Antibody substitutions at the surface of a BON domain-containing protein

Let us begin with the surface our antibody covers. On this BON domain-containing protein from Paraburkholderia, it takes in strands bearing both hydrophobic and charged side chains, along with nearby helices and loops.

The target: MKNRYIPLLFALLAAQTLLSTTPTFAQPQAPQGASLPSLRDLKHPSPEDKQLIKAVRRKLSRTAGLNPSSVSVLAHNGIIVLTGTVPTQDEIGLATSAASQVPGVTSVIDKLTIRAPI

The starting antibody Fv: VH: EVQLVQSGAEVKKPGESLKISCKGSGYEFLWNDMGWVRQMPGKGLEWMGDILPVMDHITYSEKFKVQVTISADKSISTAYLQWSSLKASDTAMYYCARYVKMTTMGGTILEMYWGQGTLVTVSS VL: DIVMTQTPLSLSVTPGQPASISCRSSQSLLIGLGNNDLHWYLQKPGQSPQLLIYKASNRASGVPDRFSGSGSGTDFTLKISRVEAEDVGVYYCSQDYNKVWTFGQGTKVEIK

Predicted structure:
């Protein structure tokens, strides 16, 4: 005779996955992730975005202690994304702080990595 | 709504391979880091590493960098944690977490969401 | 790796009383003008961790104002002004200086 109780084990596994999706405090609003620009948005900068990129690059080049030669700047509606590399951890902070000071920048998203100096 | 849904619980034997998954939705998968965190039974949290999917940039904890492989499939917004040969000491809960830092004139904000966890049991 | 040390490892609190948890790092977490890469989490029984405090003193969205964080450099404190039953669980600190994360050992908070 076939064992008819094996399906109960699969039902318990399914129930466990459902129970793990509930946060305990009032959920941080889901839209936080949705406020980030899409890759498509960043690939198609407006004329205003292009002007902002230039202003941010100018600010980075004038920032003492920062080598921006391997930093890429992307922009969408006042949101700046910094990608590429910097030699040191301190330069991540300098780059994000400097970019945030540029008029028209509402937020800066840090996607920099640290590259050892050659 | 941001959701991180992990693959189901696994019961494995030592020496077997395993690949567990974390599927993200409701946010821009490519530009958000996806990290992996281990919690051994009755123990604390241990960061294993993360991936930035847009660049395939992976950072590993030194403890885990030869023990696991982190990867992502951008076409289905899914990150993976993989073992080539499981040990009994790999028995743990494994969480994924998505995070991003944003700097404004008011300071830096950290956004973070956690998956439900995947229980991996490795018994001889 | 930066070592994060929490004290105490366990705490029993009468409901309505304050609680305080210390986290110490093996090196300074200070970046730039007053920014510290230190974060606090709560893991309630049977649940995933959730972010409470980021950058030493900023409450994450939806976190009650009875939770506050303070400190700079190497010494940080999480305070709960009045502990409630829903606050039980394990509290962790973490750092992400240099994009490499480490966690403290955790502090289990229980109600007496």

Every structure and binding effect here comes from computation, and none from measurement at the bench. Numbering runs sequentially along each chain. We build each mutant on the best design so far, the template, and judge it against that design; only an improvement replaces it.

Mutant 1. We start with heavy-chain Met105→Arg, in CDR-H3, where methionine grazes target Ser100. Predicted affinity rises, and we keep the arginine. It hydrogen-bonds to the backbone of target Ser100, which probably explains the gain, since methionine's side chain has no donor to offer.

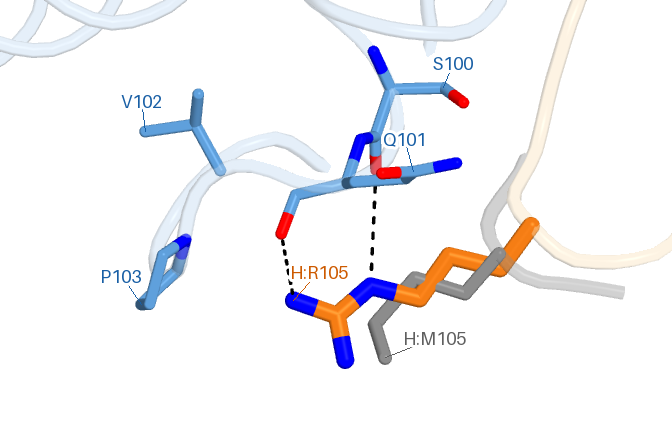
Heavy-chain Met105→Arg beside target Ser100 to Pro103, with the old side chain gray, the new one orange and target residues blue. Each close-up shows one of several predicted models, with close polar atoms joined by dashes; the text follows the consensus of the predictions, so the two can differ.

Mutant 2. Next is heavy-chain Trp31→Glu, in CDR-H1. The tryptophan lies against target Leu39, Leu42, Leu74, Val81, Thr83 and Lys111, with a backbone hydrogen bond to that lysine. The modelled interface deteriorates. Glutamate only brushes target Lys111, and its charge presumably suits this largely hydrophobic patch poorly.

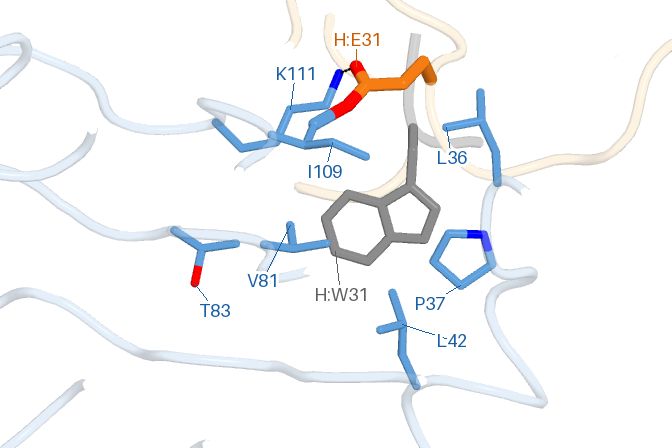
Heavy-chain Trp31→Glu among target residues including Leu42, Val81 and Lys111.

Mutant 3. Light-chain Asp37→Tyr changes a CDR-L1 residue just within reach of target Gln89. This is a poorer predicted binder. Tyrosine finds no lasting partner, although heavy-chain Arg105 picks up target Gln101. The ring may be too bulky here.

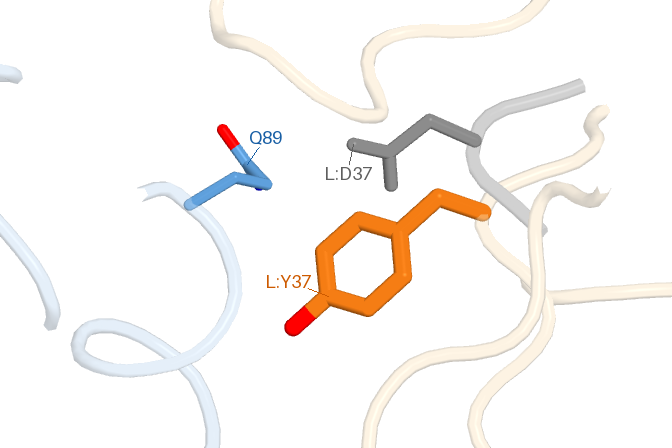
Light-chain Asp37→Tyr with target Gln89.

Mutant 4. Now we pair heavy-chain Trp31→Phe, on the hydrophobic patch, with heavy-chain Met55→Ile, where methionine has no stable contact. The modelled interaction gets stronger, and both enter the template. In a shifted pose, phenylalanine meets target Pro37, Leu42, Leu74, His76, Ile79, Val81 and Ile109, while isoleucine takes over target Thr83 and Lys111. They appear to divide the surface between them, but we cannot credit either alone.

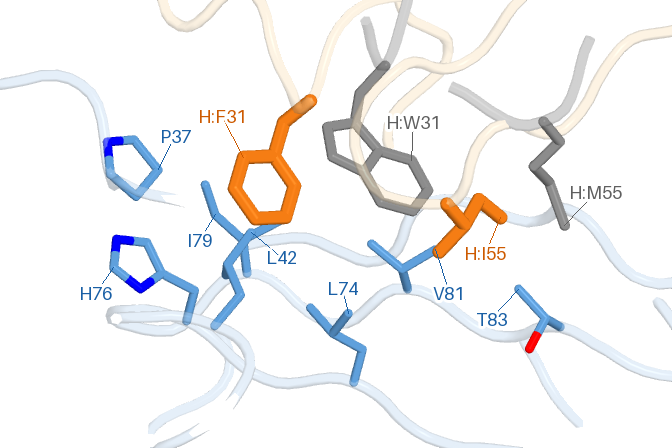
Heavy-chain Trp31→Phe and Met55→Ile with target residues including His76, Ile79, Val81 and Thr83.

Mutant 5. Heavy-chain Tyr27→Leu replaces a ring that only skims target Ala30. Predicted affinity falls. Leucine holds no contact, and heavy-chain Phe31 loses target Leu74 and Ile79 as the binder gains contacts around target Lys111. Perhaps the tyrosine helps position CDR-H1.

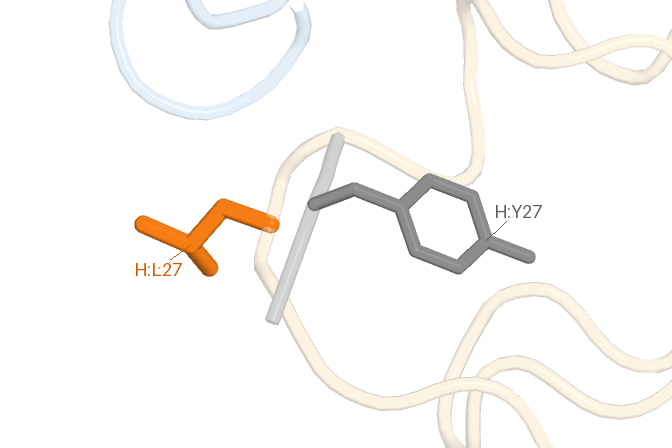
Heavy-chain Tyr27→Leu, with the old binder overlaid on the new pose and no target residue near enough to draw.

Mutant 6. Heavy-chain Tyr27→Ile puts a different shape at the same spot near target Ala30. The modelled interaction gets weaker. We see the same contacts gained and lost as with leucine, suggesting that an aliphatic side chain cannot support the loop as tyrosine does.

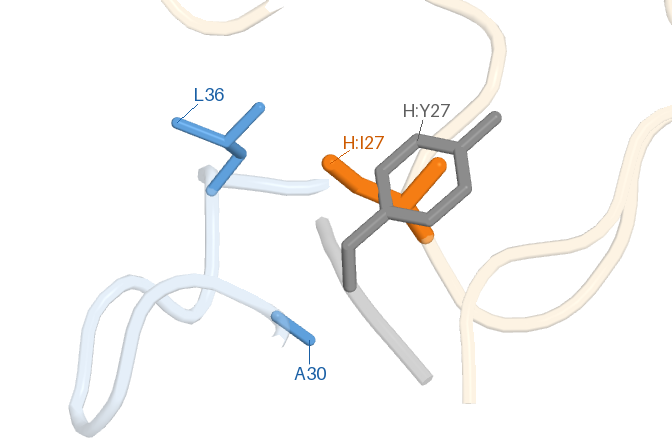
Heavy-chain Tyr27→Ile with target Ala30 and Leu36.

Mutant 7. Heavy-chain Tyr27→Val comes with heavy-chain Ile55→Glu; the tyrosine borders target Ala30, and the isoleucine rests on target Thr83 and Lys111. Predicted affinity falls sharply. Valine reaches target Leu36 and glutamate hydrogen-bonds to the backbone of target Gly84, but heavy-chain Phe31 leaves target Ile79 and Ile109. Lost hydrophobic packing is a likely cause, and either substitution could be responsible.

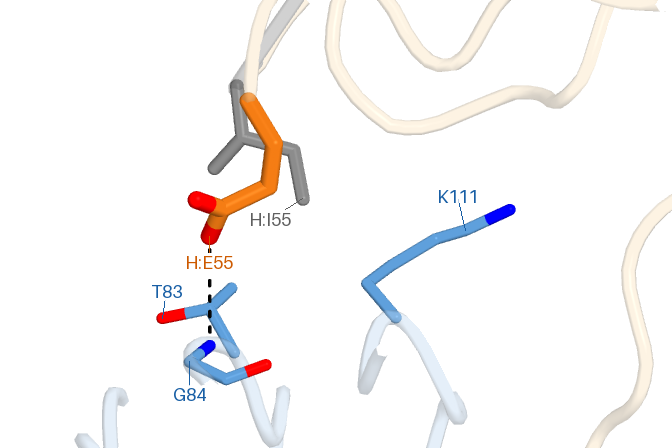
Heavy-chain Ile55→Glu with target Thr83, Gly84 and Lys111, the old binder overlaid on the new pose.

Mutant 8. Consider heavy-chain Phe31→Asn, where the ring covers the patch around target Ile79 and Val81. The result is a far poorer predicted binder. Asparagine contacts target Leu36 and Pro37, hydrogen-bonding to the proline's backbone, and leaves the strands. As with glutamate, a polar group seems unable to stand in for a broad nonpolar face.

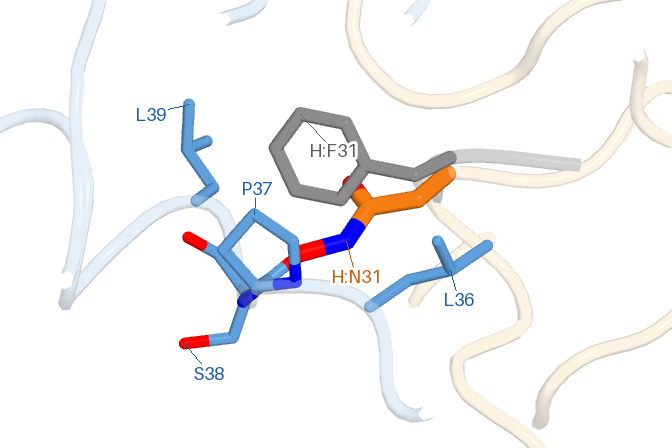
Heavy-chain Phe31→Asn with target Leu36 to Leu39, the old binder overlaid on the new pose.

Mutant 9. Heavy-chain Leu30→Ile alters a residue in light contact with target Pro37 and Leu42. The modelled interface deteriorates. Isoleucine settles on target Leu39, while heavy-chain Phe31 loses target Leu74, Ile79 and Ile109. Branching closer to the backbone may displace the neighbouring ring.

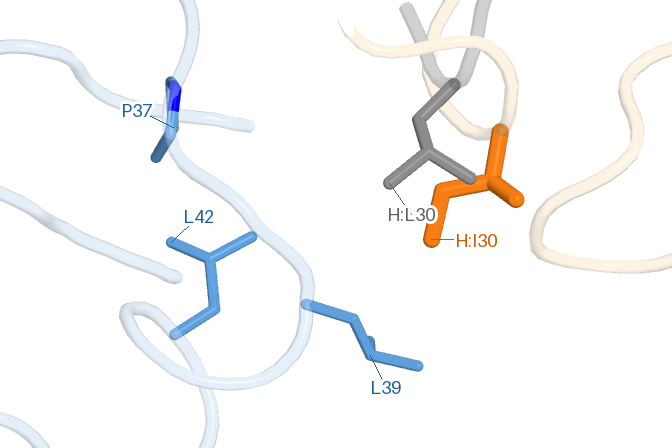
Heavy-chain Leu30→Ile with target Pro37, Leu39 and Leu42.

Mutant 10. With light-chain Ile31→Asp, we change a residue that has no consistent target partner. The modelled interface improves, giving us a new template. Aspartate merely grazes target Gln89, but light-chain Leu33 now lies against target Gly93, Thr96 and Ser97, while heavy-chain contacts with target Pro28 and Gln29 drop away. The benefit may be indirect, through reseating CDR-L1 on the helix.

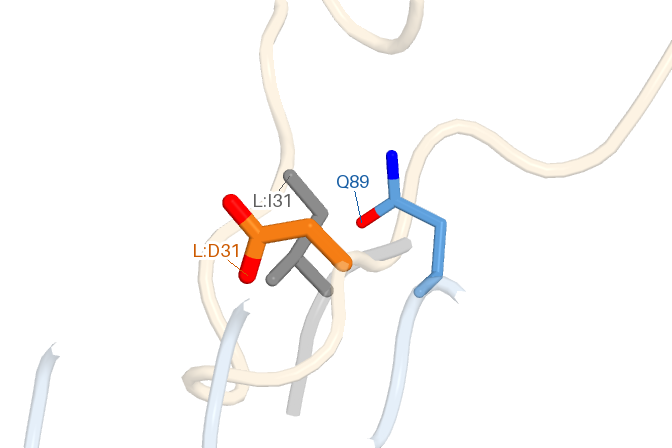
Light-chain Ile31→Asp with target Gln89.

Mutant 11. Heavy-chain Leu30→Tyr and His57→Glu come together. The leucine now sits on target Pro37, and the histidine brushes target Lys111. The modelled interaction gets much weaker. Tyrosine meets target Leu39, glutamate skims target Thr113, and heavy-chain Phe31 loses target His76 and Ile79. A displaced ring may again be the cost, though we cannot separate the two substitutions.

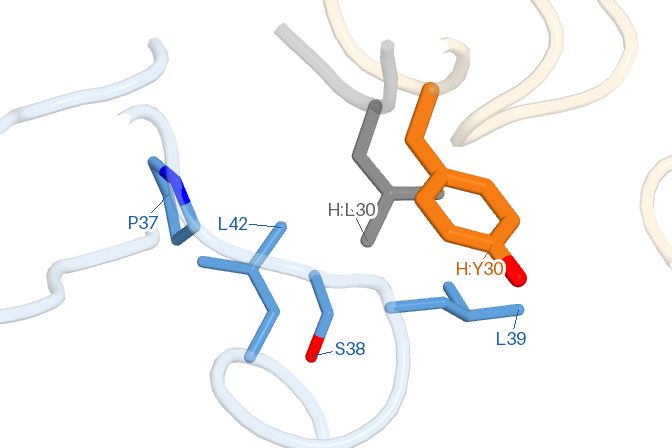
Heavy-chain Leu30→Tyr with target Pro37, Ser38, Leu39 and Leu42.

Mutant 12. Heavy-chain Phe29→Met exchanges a ring in glancing contact with target Leu36. Predicted affinity falls. Methionine has no stable partner, and heavy-chain Phe31 slips off target His76 and Ile79. The original ring plausibly braces the loop from within.

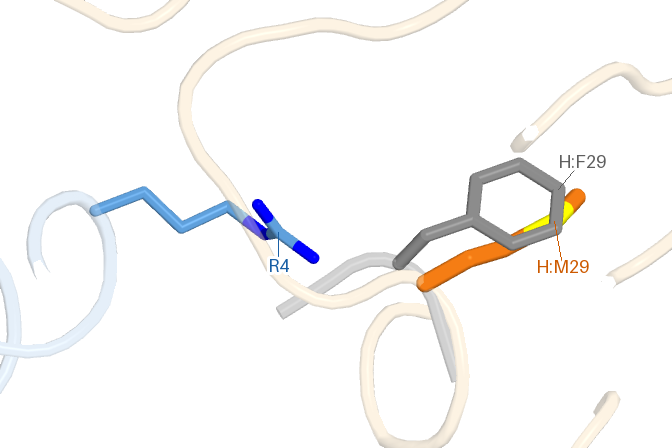
Heavy-chain Phe29→Met with target Arg4, the old binder overlaid on the new pose.

Mutant 13. In CDR-H2 we have heavy-chain Leu52→Ile, where leucine leans on target Lys111. This mutant is a poorer predicted binder. Isoleucine keeps that contact, yet heavy-chain Phe31 loses target His76, Ile79 and Ile109, so the penalty seems to come from the altered pose.

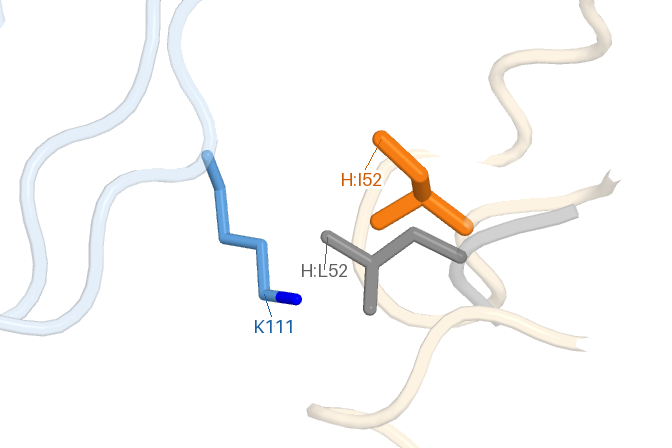
Heavy-chain Leu52→Ile with target Lys111, the old binder overlaid on the new pose.

Mutant 14. Take heavy-chain Glu28→Thr and Glu111→Gln. The first glutamate touches target Leu36, and the second has no steady partner. Predicted affinity is essentially unchanged, so the template stays. Threonine retains target Leu36, while glutamine contacts target Ala30 and Pro31 and hydrogen-bonds to the backbone of target Gln29. The contacts do not explain why these additions bring no gain.

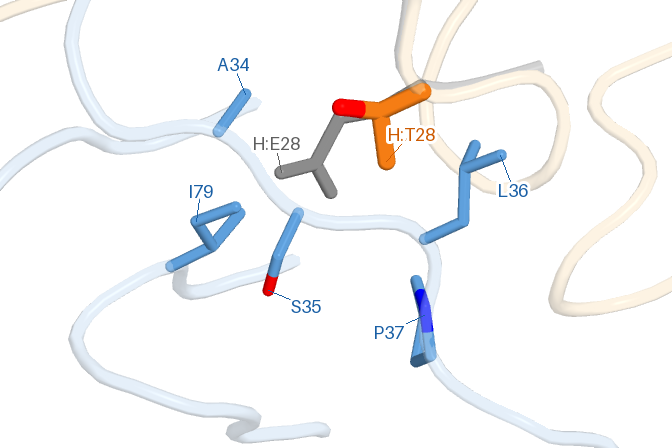
Heavy-chain Glu28→Thr with target Ala34 to Pro37 and Ile79.

Mutant 15. Light-chain Leu33→Tyr changes the residue lying along target Gly93, Thr96 and Ser97. The modelled interaction gets weaker. Tyrosine keeps the glycine and serine but loses the threonine, and light-chain framework contacts with target Phe25 disappear. The larger ring probably fits this helix less snugly.

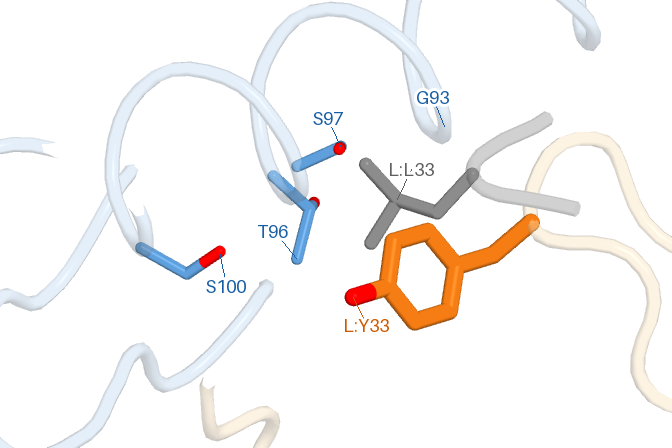
Light-chain Leu33→Tyr with target Gly93, Thr96, Ser97 and Ser100.

Mutant 16. Heavy-chain Lys101→Thr and Met102→Leu sit side by side in CDR-H3. The lysine skims target Val108, Ile109 and Asp110, and the methionine rests on target Ser107. Predicted affinity rises, and we keep both. Threonine still grazes target Val108 and Ile109, while leucine engages target Ser107 and Ile109. Closer packing along this strand may explain the gain, which belongs to the pair.

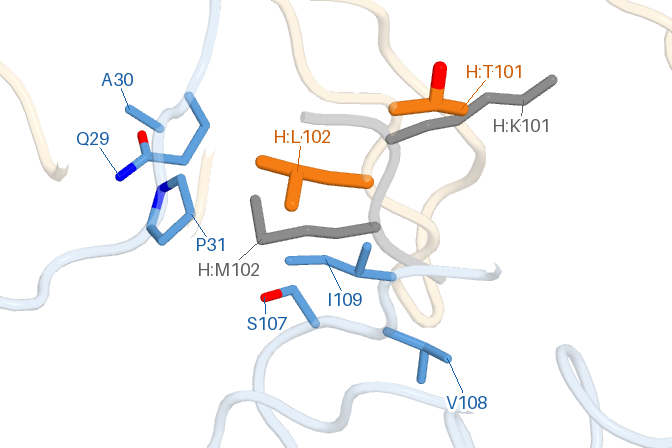
Heavy-chain Lys101→Thr and Met102→Leu with target Gln29 to Pro31 and Ser107 to Ile109.

That last mutant is our best overall, and a far better predicted binder than the start. It carries heavy-chain Trp31→Phe, Met55→Ile, Lys101→Thr, Met102→Leu and Met105→Arg, plus light-chain Ile31→Asp, and its interface is modelled with confidence.

Its sequence: VH: EVQLVQSGAEVKKPGESLKISCKGSGYEFLFNDMGWVRQMPGKGLEWMGDILPVIDHITYSEKFKVQVTISADKSISTAYLQWSSLKASDTAMYYCARYVTLTTRGGTILEMYWGQGTLVTVSS VL: DIVMTQTPLSLSVTPGQPASISCRSSQSLLDGLGNNDLHWYLQKPGQSPQLLIYKASNRASGVPDRFSGSGSGTDFTLKISRVEAEDVGVYYCSQDYNKVWTFGQGTKVEIK

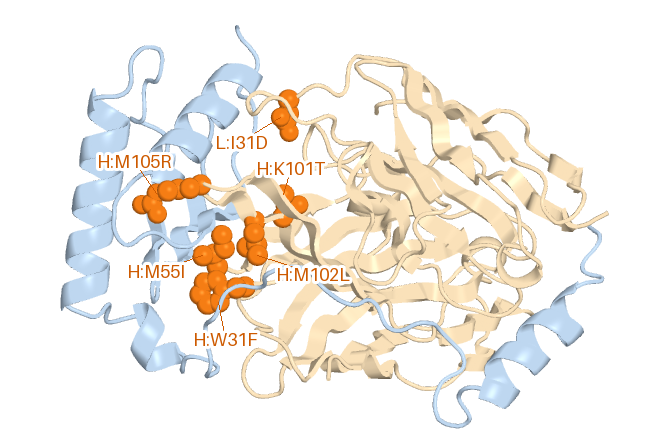
The final complex, with the target pale blue, the binder pale orange and side chains that differ from the start as orange spheres.

So what does this target want? The predictions favor an aromatic ring at heavy-chain 31, over the hydrophobic patch around target Ile79, Val81 and Ile109, ideally phenylalanine partnered by heavy-chain Ile55. In CDR-H3 they favor heavy-chain Thr101 with Leu102 along the strand, and heavy-chain Arg105 as a donor to the target backbone, finally at Val102. For the helix, they favor light-chain Leu33, with light-chain Asp31 nearby.

Several polar contacts appear in both the starting and final models, though no mutant tests them. Heavy-chain Asp33 forms a salt bridge with target Lys111, light-chain Lys99 forms another with target Asp110, and heavy-chain Thr103 pairs backbone to backbone with target Val108.

The predictions argue against polar side chains at heavy-chain 31 and tyrosine at light-chain 33 or 37. They also favor retaining heavy-chain Tyr27, Phe29, Leu30 and Leu52, where even conservative substitutions draw heavy-chain Phe31 off part of its patch.